Designing a nanobody against a Tox-MPTase4 domain-containing protein

Our target is a Tox-MPTase4 domain-containing protein from Actinomycetes: MDAAGYFHAWHANAARRGVAPDVVAEIVRRHAVTPASFQVLGRMAEIRDPDGKSFFLLPRGTSGGDARAAALCTYILNAGTGYGTKRVWRTDFPPTPYCAAEVTRIMRRQTANRWSYRRDVRFVDRNGGRLVATPNGILMGLGGNWIQRQFCRRAGTTWGDIFMVNMGTVADPAERLRRIVESGHAWYVDAAGRAVESGLDLDRVLHHEERHCRQWAARGYAGMLADYGRELVREYAFGAINRLEEDAGLADGGYKASIPW

Our starting nanobody, numbered sequentially rather than by an antibody scheme, is: QVQLQESGGGLVQAGGSLRLSCAASGTIRRIYTMGWYRQAPGKEREFVAAIELNGYANYADSVKGRFTISRDNAKNTVYLQMNSLKPEDTAVYYCAVSTYYGGFFFSFKYWGQGTQVTVSS

The predicted pose of the binder on its target:
């Protein structure tokens, strides 16, 4: 689909989600959104989730600047993240309104976390990993060589604006990302090395991880590392609740049982 | 640190039933997935079943319809109800739990000592 096609799809998505036309008009006016704004997505493979949301697989060699633009455009295009709309489980937070102010907030977060785009988009690509742009205006990545996997020794970790999933050795990270998106769920690896679809909704996980992106942006790189280290000590040594995870949403992150709607 | 204690193994005739239990103790406030693996002599350890905090369960194809996994979150205990047992189910059954730390996707961190299940023909 070309840039003009995505501009049209944006208006269709907004209508389908019940977003008022004046909200779309305000985004156009405030952020100068035109058909050309979506041109970066024309070079990317679109992956649809079960709710019809669009994710975009970044081609190898995508620049940090194009990755940043793709993440923002993917947020705009989808006219909402789907968070809190399935009504199976209560989410930790109410849905964030889709509006021009939220586009501004995402742009400011991207600026504060520009080191993610400048450094880590290339790092992921050079190490054999792949990235998708998500409806939340963040990047989700998977794969890479053994060095990258050692840095992601947990099930997954957010670094600036990039949520890296750790699924061990994966022969085709792009296909794995496609399967995750198409399932609409988080996934994990069992002890036998099998990829297993979780019952936890991907939109809840992505909302949780976008809140971590906000934490990075608010604290800066060094401040976030210090705060994260402090919370690990509190949790490991003193049994305290990790306040960074609590702020990101304990149930959305899988730290606590979900409550039925 | 989490310790796991399995129970409920034993000898049973083909077609019979057993119920395995595994109680988790220690620092356990972040147990997301509890599951069962088994290892027959001379074979590699294989997945049997796992259950997530929200009650979502996954089963190996070889046990679907015969085994039911459940958990009691208040007691941090996982159960495996094994019905219509076959000689091929003979193995040491291990409890495993995964903790969730700093992201959603998990790996199992803690293993029990195992409980023997023997199914005679």
């Amino acid at each position: 689909m070309d840039a003009a096609g995505y501009f049209h799809a944006w208006h269709a998505n907004a209508a389908r989600r019940g977003v008022a036309p004046d909200v779309v008009a305000e985004i156009v006016r405030r952020h100068a959104v035109t058909p050309a704004s979506f041109q970066v997505l024309g070079r990317m493979a679109e992956i649809r989730d079960p709710d019809g949301k669009s994710f975009f697989l970044l081609p190898r060699g995508t620049s940090g600047g194009d990755a940043r633009a793709a993440a923002l455009c993917t947020y705009i295009l989808n006219a909402g993240t789907g968070y809190g709309t399935k009504r199976v489980w209560r989410t930790d937070f109410p849905p964030t309104p889709y509006c021009a102010a939220e586009v501004t907030r995402i742009m400011r977060r991207q600026t504060a976390n520009r080191w993610s785009y400048r450094r880590d988009v290339r790092f992921v690509d050079r190490n054999g990993g792949r990235l998708v742009a998500t409806p939340n205006g963040i990047l989700m990545g998977l794969g890479g060589n053994w060095i990258q996997r050692q840095f992601c020794r947990r099930a997954g970790t957010t670094w600036g604006d990039i949520f890296m999933v750790n699924m061990g050795t994966v022969a085709d990270p792009a296909e794995r990302l496609r399967r995750i998106v198409e399932s609409g769920h988080a996934w994990y690896v069992d002890a036998a090395g099998r990829a297993v679809e979780s019952g936890l909704d991907l939109d809840r996980v992505l909302h949780h991880e976008e809140r971590h992106c906000r934490q990075w942006a608010a604290r800066g790189y060094a401040g976030m590392l210090a705060d994260y280290g402090r919370e690990l000590v509190r949790e490991y040594a003193f049994g305290a609740i990790n306040r960074l995870e609590e702020d990101a949403g304990l149930a959305d992150g899988g730290y606590k049982a979900s409550i039925p709607w | 640190q989490v310790q796991l204690q399995e129970s409920g193994g034993g000898l049973v005739q083909a077609g019979g039933s057993l119920r395995l239990s595994c109680a988790a103790s220690g620092t356990i406030r972040r147990i997301y997935t509890m599951g069962w693996y088994r290892q027959a002599p001379g074979k590699e350890r294989e997945f049997v079943a796992a259950i997530e905090l929200n009650g979502y369960a996954n089963y190996a194809d070889s046990v679907k319809g015969r085994f039911t996994i459940s958990r009691d979150n208040a007691k941090n205990t996982v159960y495996l109800q094994m019905n219509s047992l076959k000689p091929e189910d003979t193995a040491v059954y291990y409890c495993a739990v995964s903790t969730y730390y700093g992201g959603f996707f998990f790996s199992f961190k803690y293993w029990g000592q195992g409980t023997q299940v023997t199914v005679s023909s």

Every structure and binding effect we discuss is inferred by computation, and none is observed in an experiment.

We begin with G102S and F104G, in the nanobody's CDR3 loop. Gly102 makes a backbone hydrogen bond to the target's Tyr255, while Phe104 has no consistent partner. Predicted binding is far weaker, and we keep the starting design as the current lead. The candidate finds no reliable binding position. Replacing a glycine and removing a ring could each reshape the loop, and we cannot separate the two.

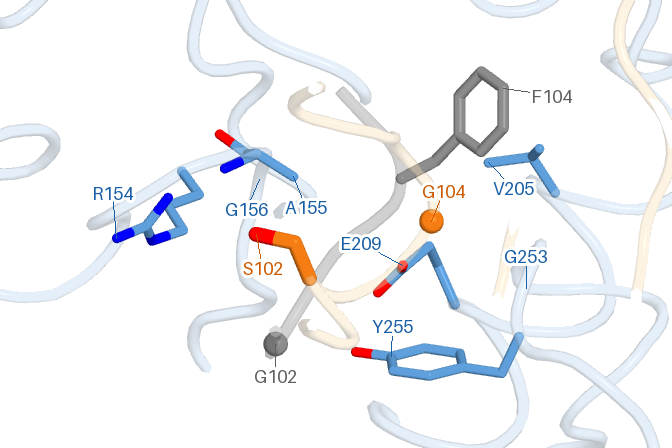
G102S and F104G near target Arg154, Glu209 and Tyr255, with old side chains gray, new ones orange and target residues blue. Each close-up shows one of several predicted models, with close polar atoms joined by dashes; only those that persist from model to model count as bonds in the text.

Now take F104R alone, at that same loosely engaged phenylalanine. This candidate ranks much worse and is dropped. Its placement on the target is uncertain, so contacts offer no explanation. Perhaps the loop needs a ring here, or tolerates a positive charge poorly.

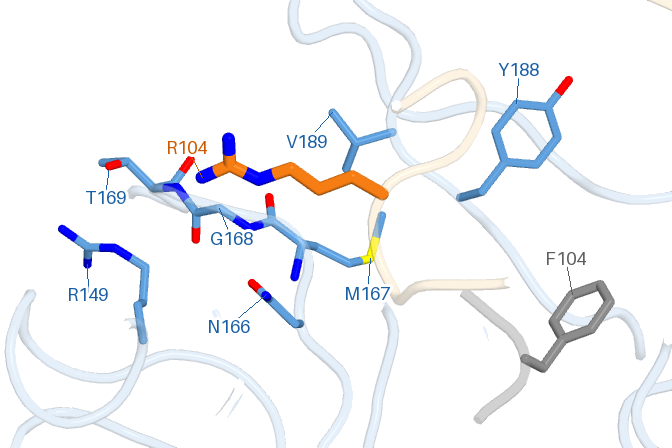
F104R laid onto the earlier design's pose, near target Arg149, Met167 and Tyr188.

In CDR1, T33D replaces a threonine that just grazes the target's Tyr188. Predicted binding is essentially unchanged, so threonine stays. The aspartate rests against Tyr188 and forms a salt bridge with target Arg154, while the nanobody shifts position. The cost of stripping water from those charges may cancel the gain.

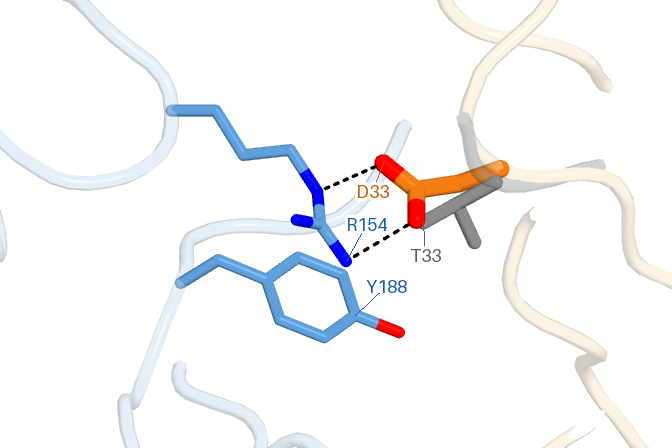
T33D with target Arg154 and Tyr188.

Next we pair E52D with Y101K. Glu52, in CDR2, lies against the target's Tyr188 and Ser198, and hydrogen-bonds to Ser198 and the Gly199 backbone. Tyr101, in CDR3, brushes target Tyr255. The result is a far poorer predicted binder, without a dependable pose, and we discard it. The shorter aspartate may not reach glutamate's partners, though the lysine could equally be responsible.

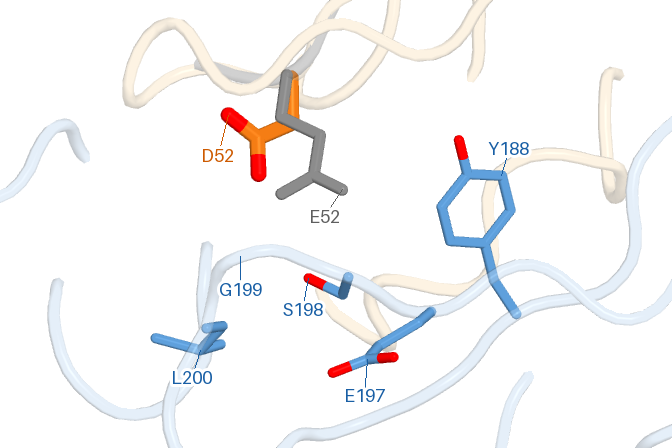
E52D laid onto the earlier design's pose, near target Tyr188, Ser198 and Gly199.

Consider Y32F with S107M. In CDR1, Tyr32 sits against the target's Gly254, and in CDR3, Ser107 makes no lasting contact. This candidate ranks better and becomes the current lead, carrying both mutations forward. Phe32 meets target Tyr188 and Leu200, and Met107 lies along target Arg154. The nanobody's Tyr37 also reaches Asp190, and its Tyr100 hydrogen-bonds to the backbone of Gly254 and Tyr255. Both new side chains are less polar and plausibly bury more easily, but neither earns the credit alone.

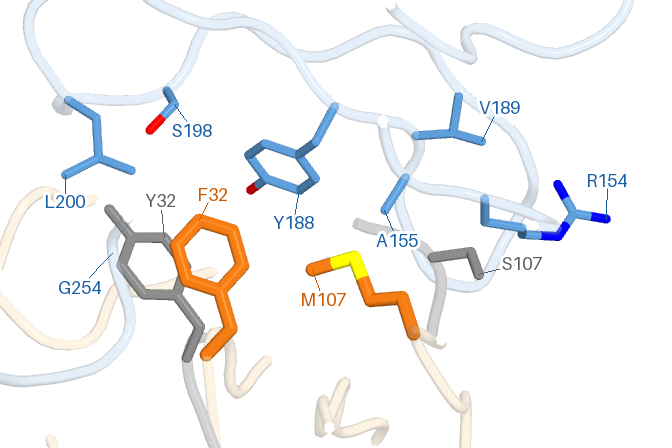
Y32F and S107M with target Arg154, Tyr188, Leu200 and Gly254.

Back in CDR2, L53I alters a leucine that leans on the target's Lys256 and Ala257. The ranking holds about level, and we retain leucine. Isoleucine touches the same residues, suggesting that either hydrophobic shape serves. Elsewhere, the nanobody's Phe106 gains contact with Arg153, while its Gly102 loses a backbone hydrogen bond to Tyr228.

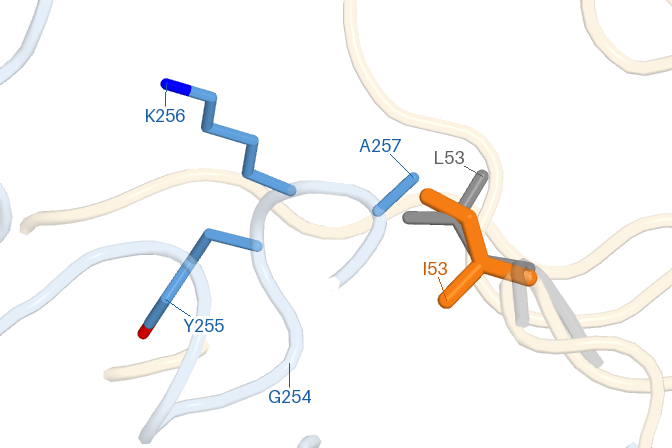
L53I beside target Lys256 and Ala257.

We turn to K109Y, in CDR3. Lys109 hydrogen-bonds to the backbone of target Val189 and Asp190, and rests against Asp190 and Ala191. The candidate is predicted to bind more tightly, so it takes over as the current lead. Tyrosine keeps the Val189 bond and the packing, probably covering this patch more fully with its rigid ring. The loop also rearranges, with Phe104 meeting target Thr157 and Tyr228 as Phe105 leaves Thr157.

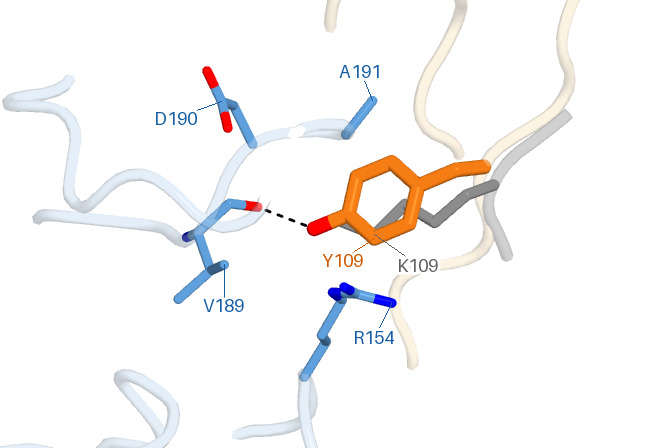
K109Y with target Val189, Asp190 and Ala191.

At the same position, Y109D replaces the tyrosine that contacts target Val189, Asp190 and Ala191. Predicted binding is much weaker, and tyrosine stays. Aspartate makes a salt bridge with target Arg154, but the pose shifts, and the nanobody's Tyr37, Gly103 and Phe104 let go of Asp190, Tyr228 and Thr157 respectively. A short acid likely covers too little surface and is repelled by Asp190.

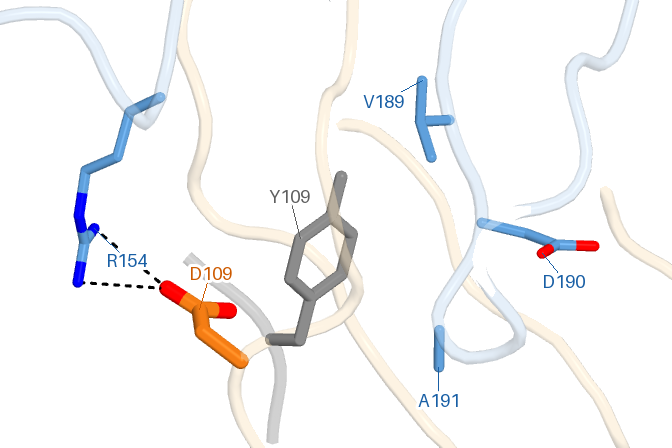
Y109D with target Arg154, Asp190 and Ala191.

Now G103F and F104W enlarge neighboring CDR3 residues. Both originals make backbone hydrogen bonds to target Tyr228, and Phe104 also presses against it and Thr157. This candidate ranks about the same and is set aside. Phe103 reaches the target's His212, Met224, Tyr228 and Glu245, and Trp104 adds Trp159 to the old packing partners. However, the backbone bonds to Tyr228 disappear, as does one from the nanobody's Asn58 to Glu197, so gains and losses may balance.

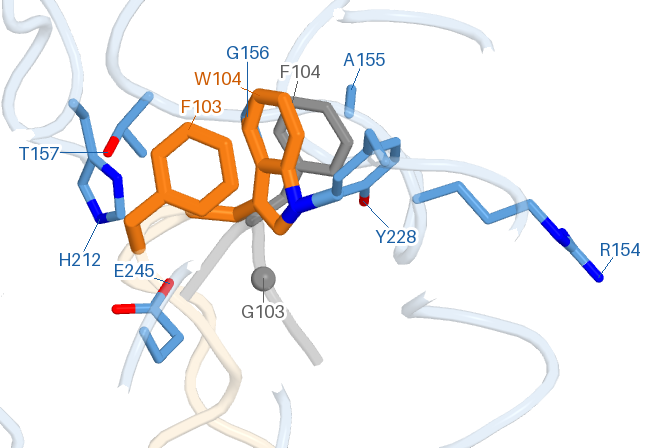
G103F and F104W with target Thr157, His212, Tyr228 and Glu245.

Our next mutations are F104Y and F105W. Phe104 engages target Thr157 and Tyr228, whereas Phe105 only skims Arg154. Predicted binding hardly moves, and the current lead stands. Tyr104 has no settled partner, but Trp105 now contacts target Thr157 and Phe163. One ring appears to stand in for its neighbor.

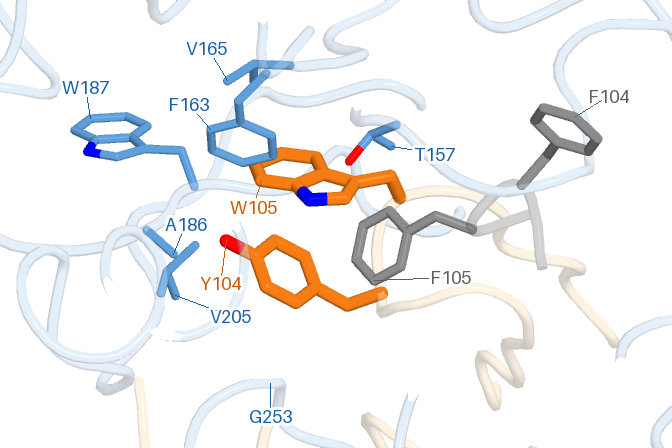
F104Y and F105W near target Thr157 and Phe163, with the old binder laid onto the new pose.

With T33I we revisit the CDR1 threonine, which now rests on target Tyr188. We get a comparable predicted binder and keep threonine. Isoleucine touches the same ring, and the nanobody's Asn58 loses its bond to Glu197. Since aspartate was also tolerated earlier, this position seems undemanding.

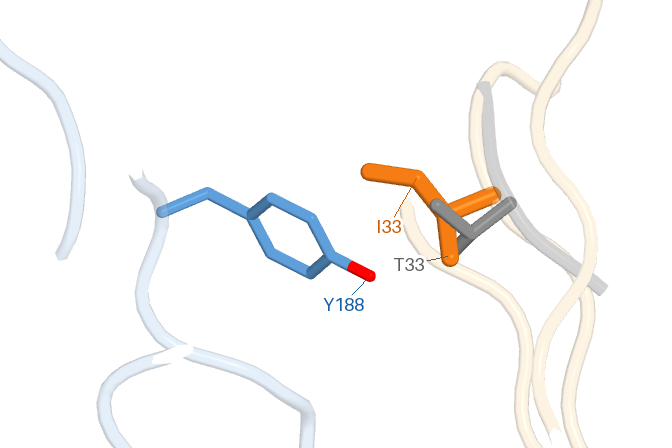
T33I beside target Tyr188.

Then come R30W in CDR1 and F105Y in CDR3, whose original side chains lightly touch target Glu235 and Arg154 respectively. The ranking is similar, so neither mutation is kept. Trp30 hydrogen-bonds to Glu235 and meets Tyr255, and Tyr105 lies against Tyr228. Asn58 again loses its bond, which may offset these additions.

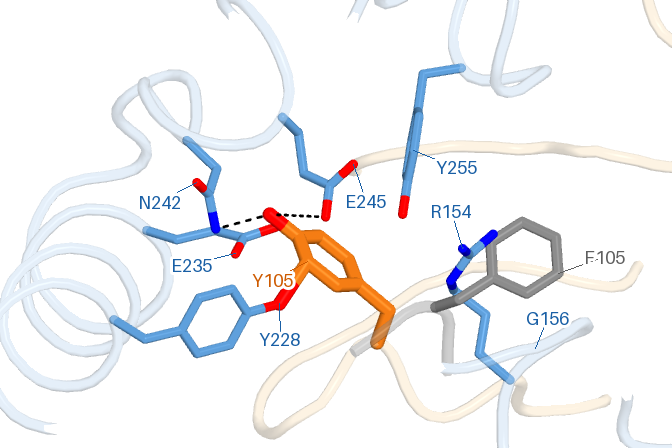
F105Y with target Arg154 and Tyr228.

G103L changes just the glycine whose backbone bonds to target Tyr228. Predicted binding stays about where it was, and we keep glycine. Leucine fits against target His212 and Tyr228, its backbone bonding to Thr157 and Glu245 instead, and the nanobody's Phe106 picks up Arg153. There seems to be room for a hydrophobic group here, with little reward for adding one.

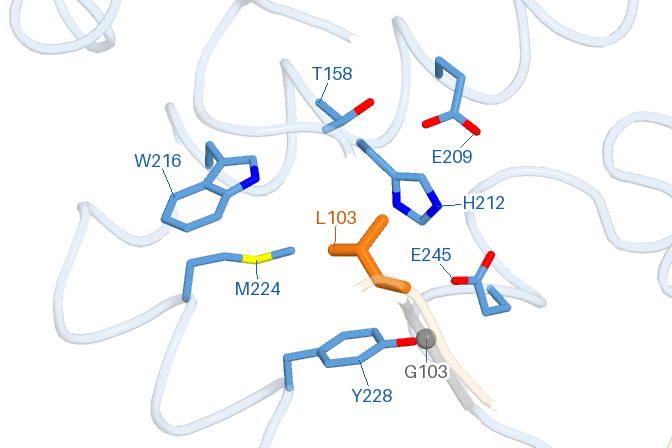
G103L with target His212, Tyr228 and Glu245.

Now we combine L53S and Y109S. Leu53 covers the target's Lys256 and Ala257, while Tyr109 contacts Val189, Asp190 and Ala191. This candidate is predicted to bind more weakly and is dropped. Ser53 hydrogen-bonds to the Gly254 backbone, and Ser109 bonds to Arg154 while still touching Ala191. The nanobody's Trp111 gains Ala192, but its Asn54 loses Trp89 and Ser258. The small polar groups probably fail to replace the lost packing, though we cannot say which mutation costs more.

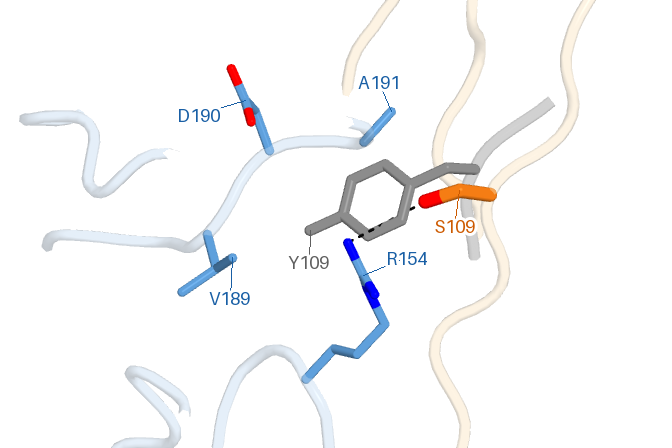
Y109S with target Arg154, Asp190 and Ala191.

F32H and G103R replace the ring on target Tyr188 and the glycine bonded to target Tyr228. The candidate ranks worse, and the current lead stays. His32 still touches Tyr188, while Arg103 forms a salt bridge with target Glu209 and contacts Thr157, His212 and Tyr255. Meanwhile the nanobody's Asn54, Phe104 and Met107 lose their packing against Trp89, Thr157 and Arg154 respectively. The arginine may displace its loop, or the more polar histidine may suit Tyr188 less well.

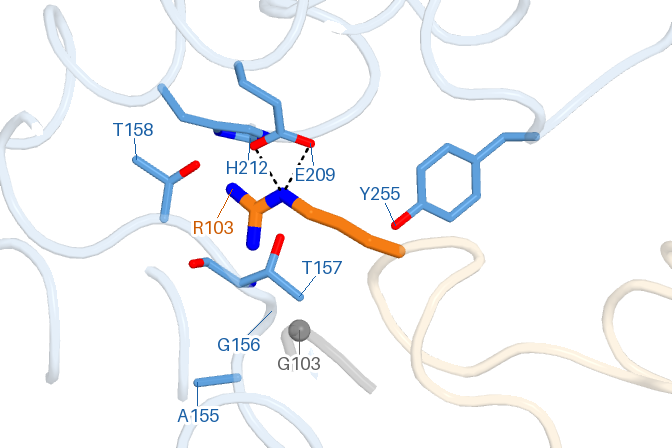
G103R near target Thr157, Glu209, His212 and Tyr255, with the old binder laid onto the new pose.

Our best design overall therefore carries Y32F, S107M and K109Y, and ranks far better than the start, with a confidently predicted interface: QVQLQESGGGLVQAGGSLRLSCAASGTIRRIFTMGWYRQAPGKEREFVAAIELNGYANYADSVKGRFTISRDNAKNTVYLQMNSLKPEDTAVYYCAVSTYYGGFFFMFYYWGQGTQVTVSS

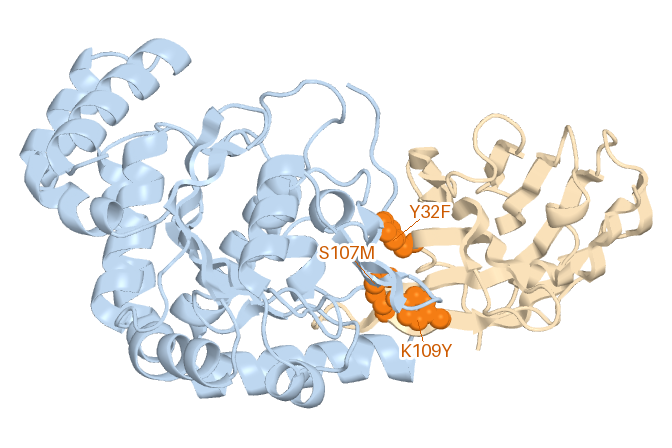
The whole final complex, with the target pale blue, the nanobody pale orange and side chains that differ from the start shown as orange spheres.

So what does this target want? The predictions favor covering its Val189 to Ala191 stretch with a tyrosine at nanobody position 109, supported by framework Tyr37 and Trp111. As a pair, they favor phenylalanine at 32, against target Tyr188, and methionine at 107, against target Arg154. In CDR2, the modelled interface uses Glu52 to hydrogen-bond with Ser198 and Gly199, Asn54 to bond with Ser258, and leucine or isoleucine at 53 to cover Lys256 and Ala257. In CDR3, aromatic rings at 100, 101 and 104 meet the target's Tyr255, Tyr236 and Tyr228, while positions 33, 103 and 105 of the nanobody allow some variety.

The predictions argue against aspartate at 109 and arginine at 104. They also caution against the pairs G102S with F104G, E52D with Y101K, L53S with Y109S, and F32H with G103R, where the blame cannot be divided. Finally, a new salt bridge is not enough, since none of the candidates whose mutations add one ranks better.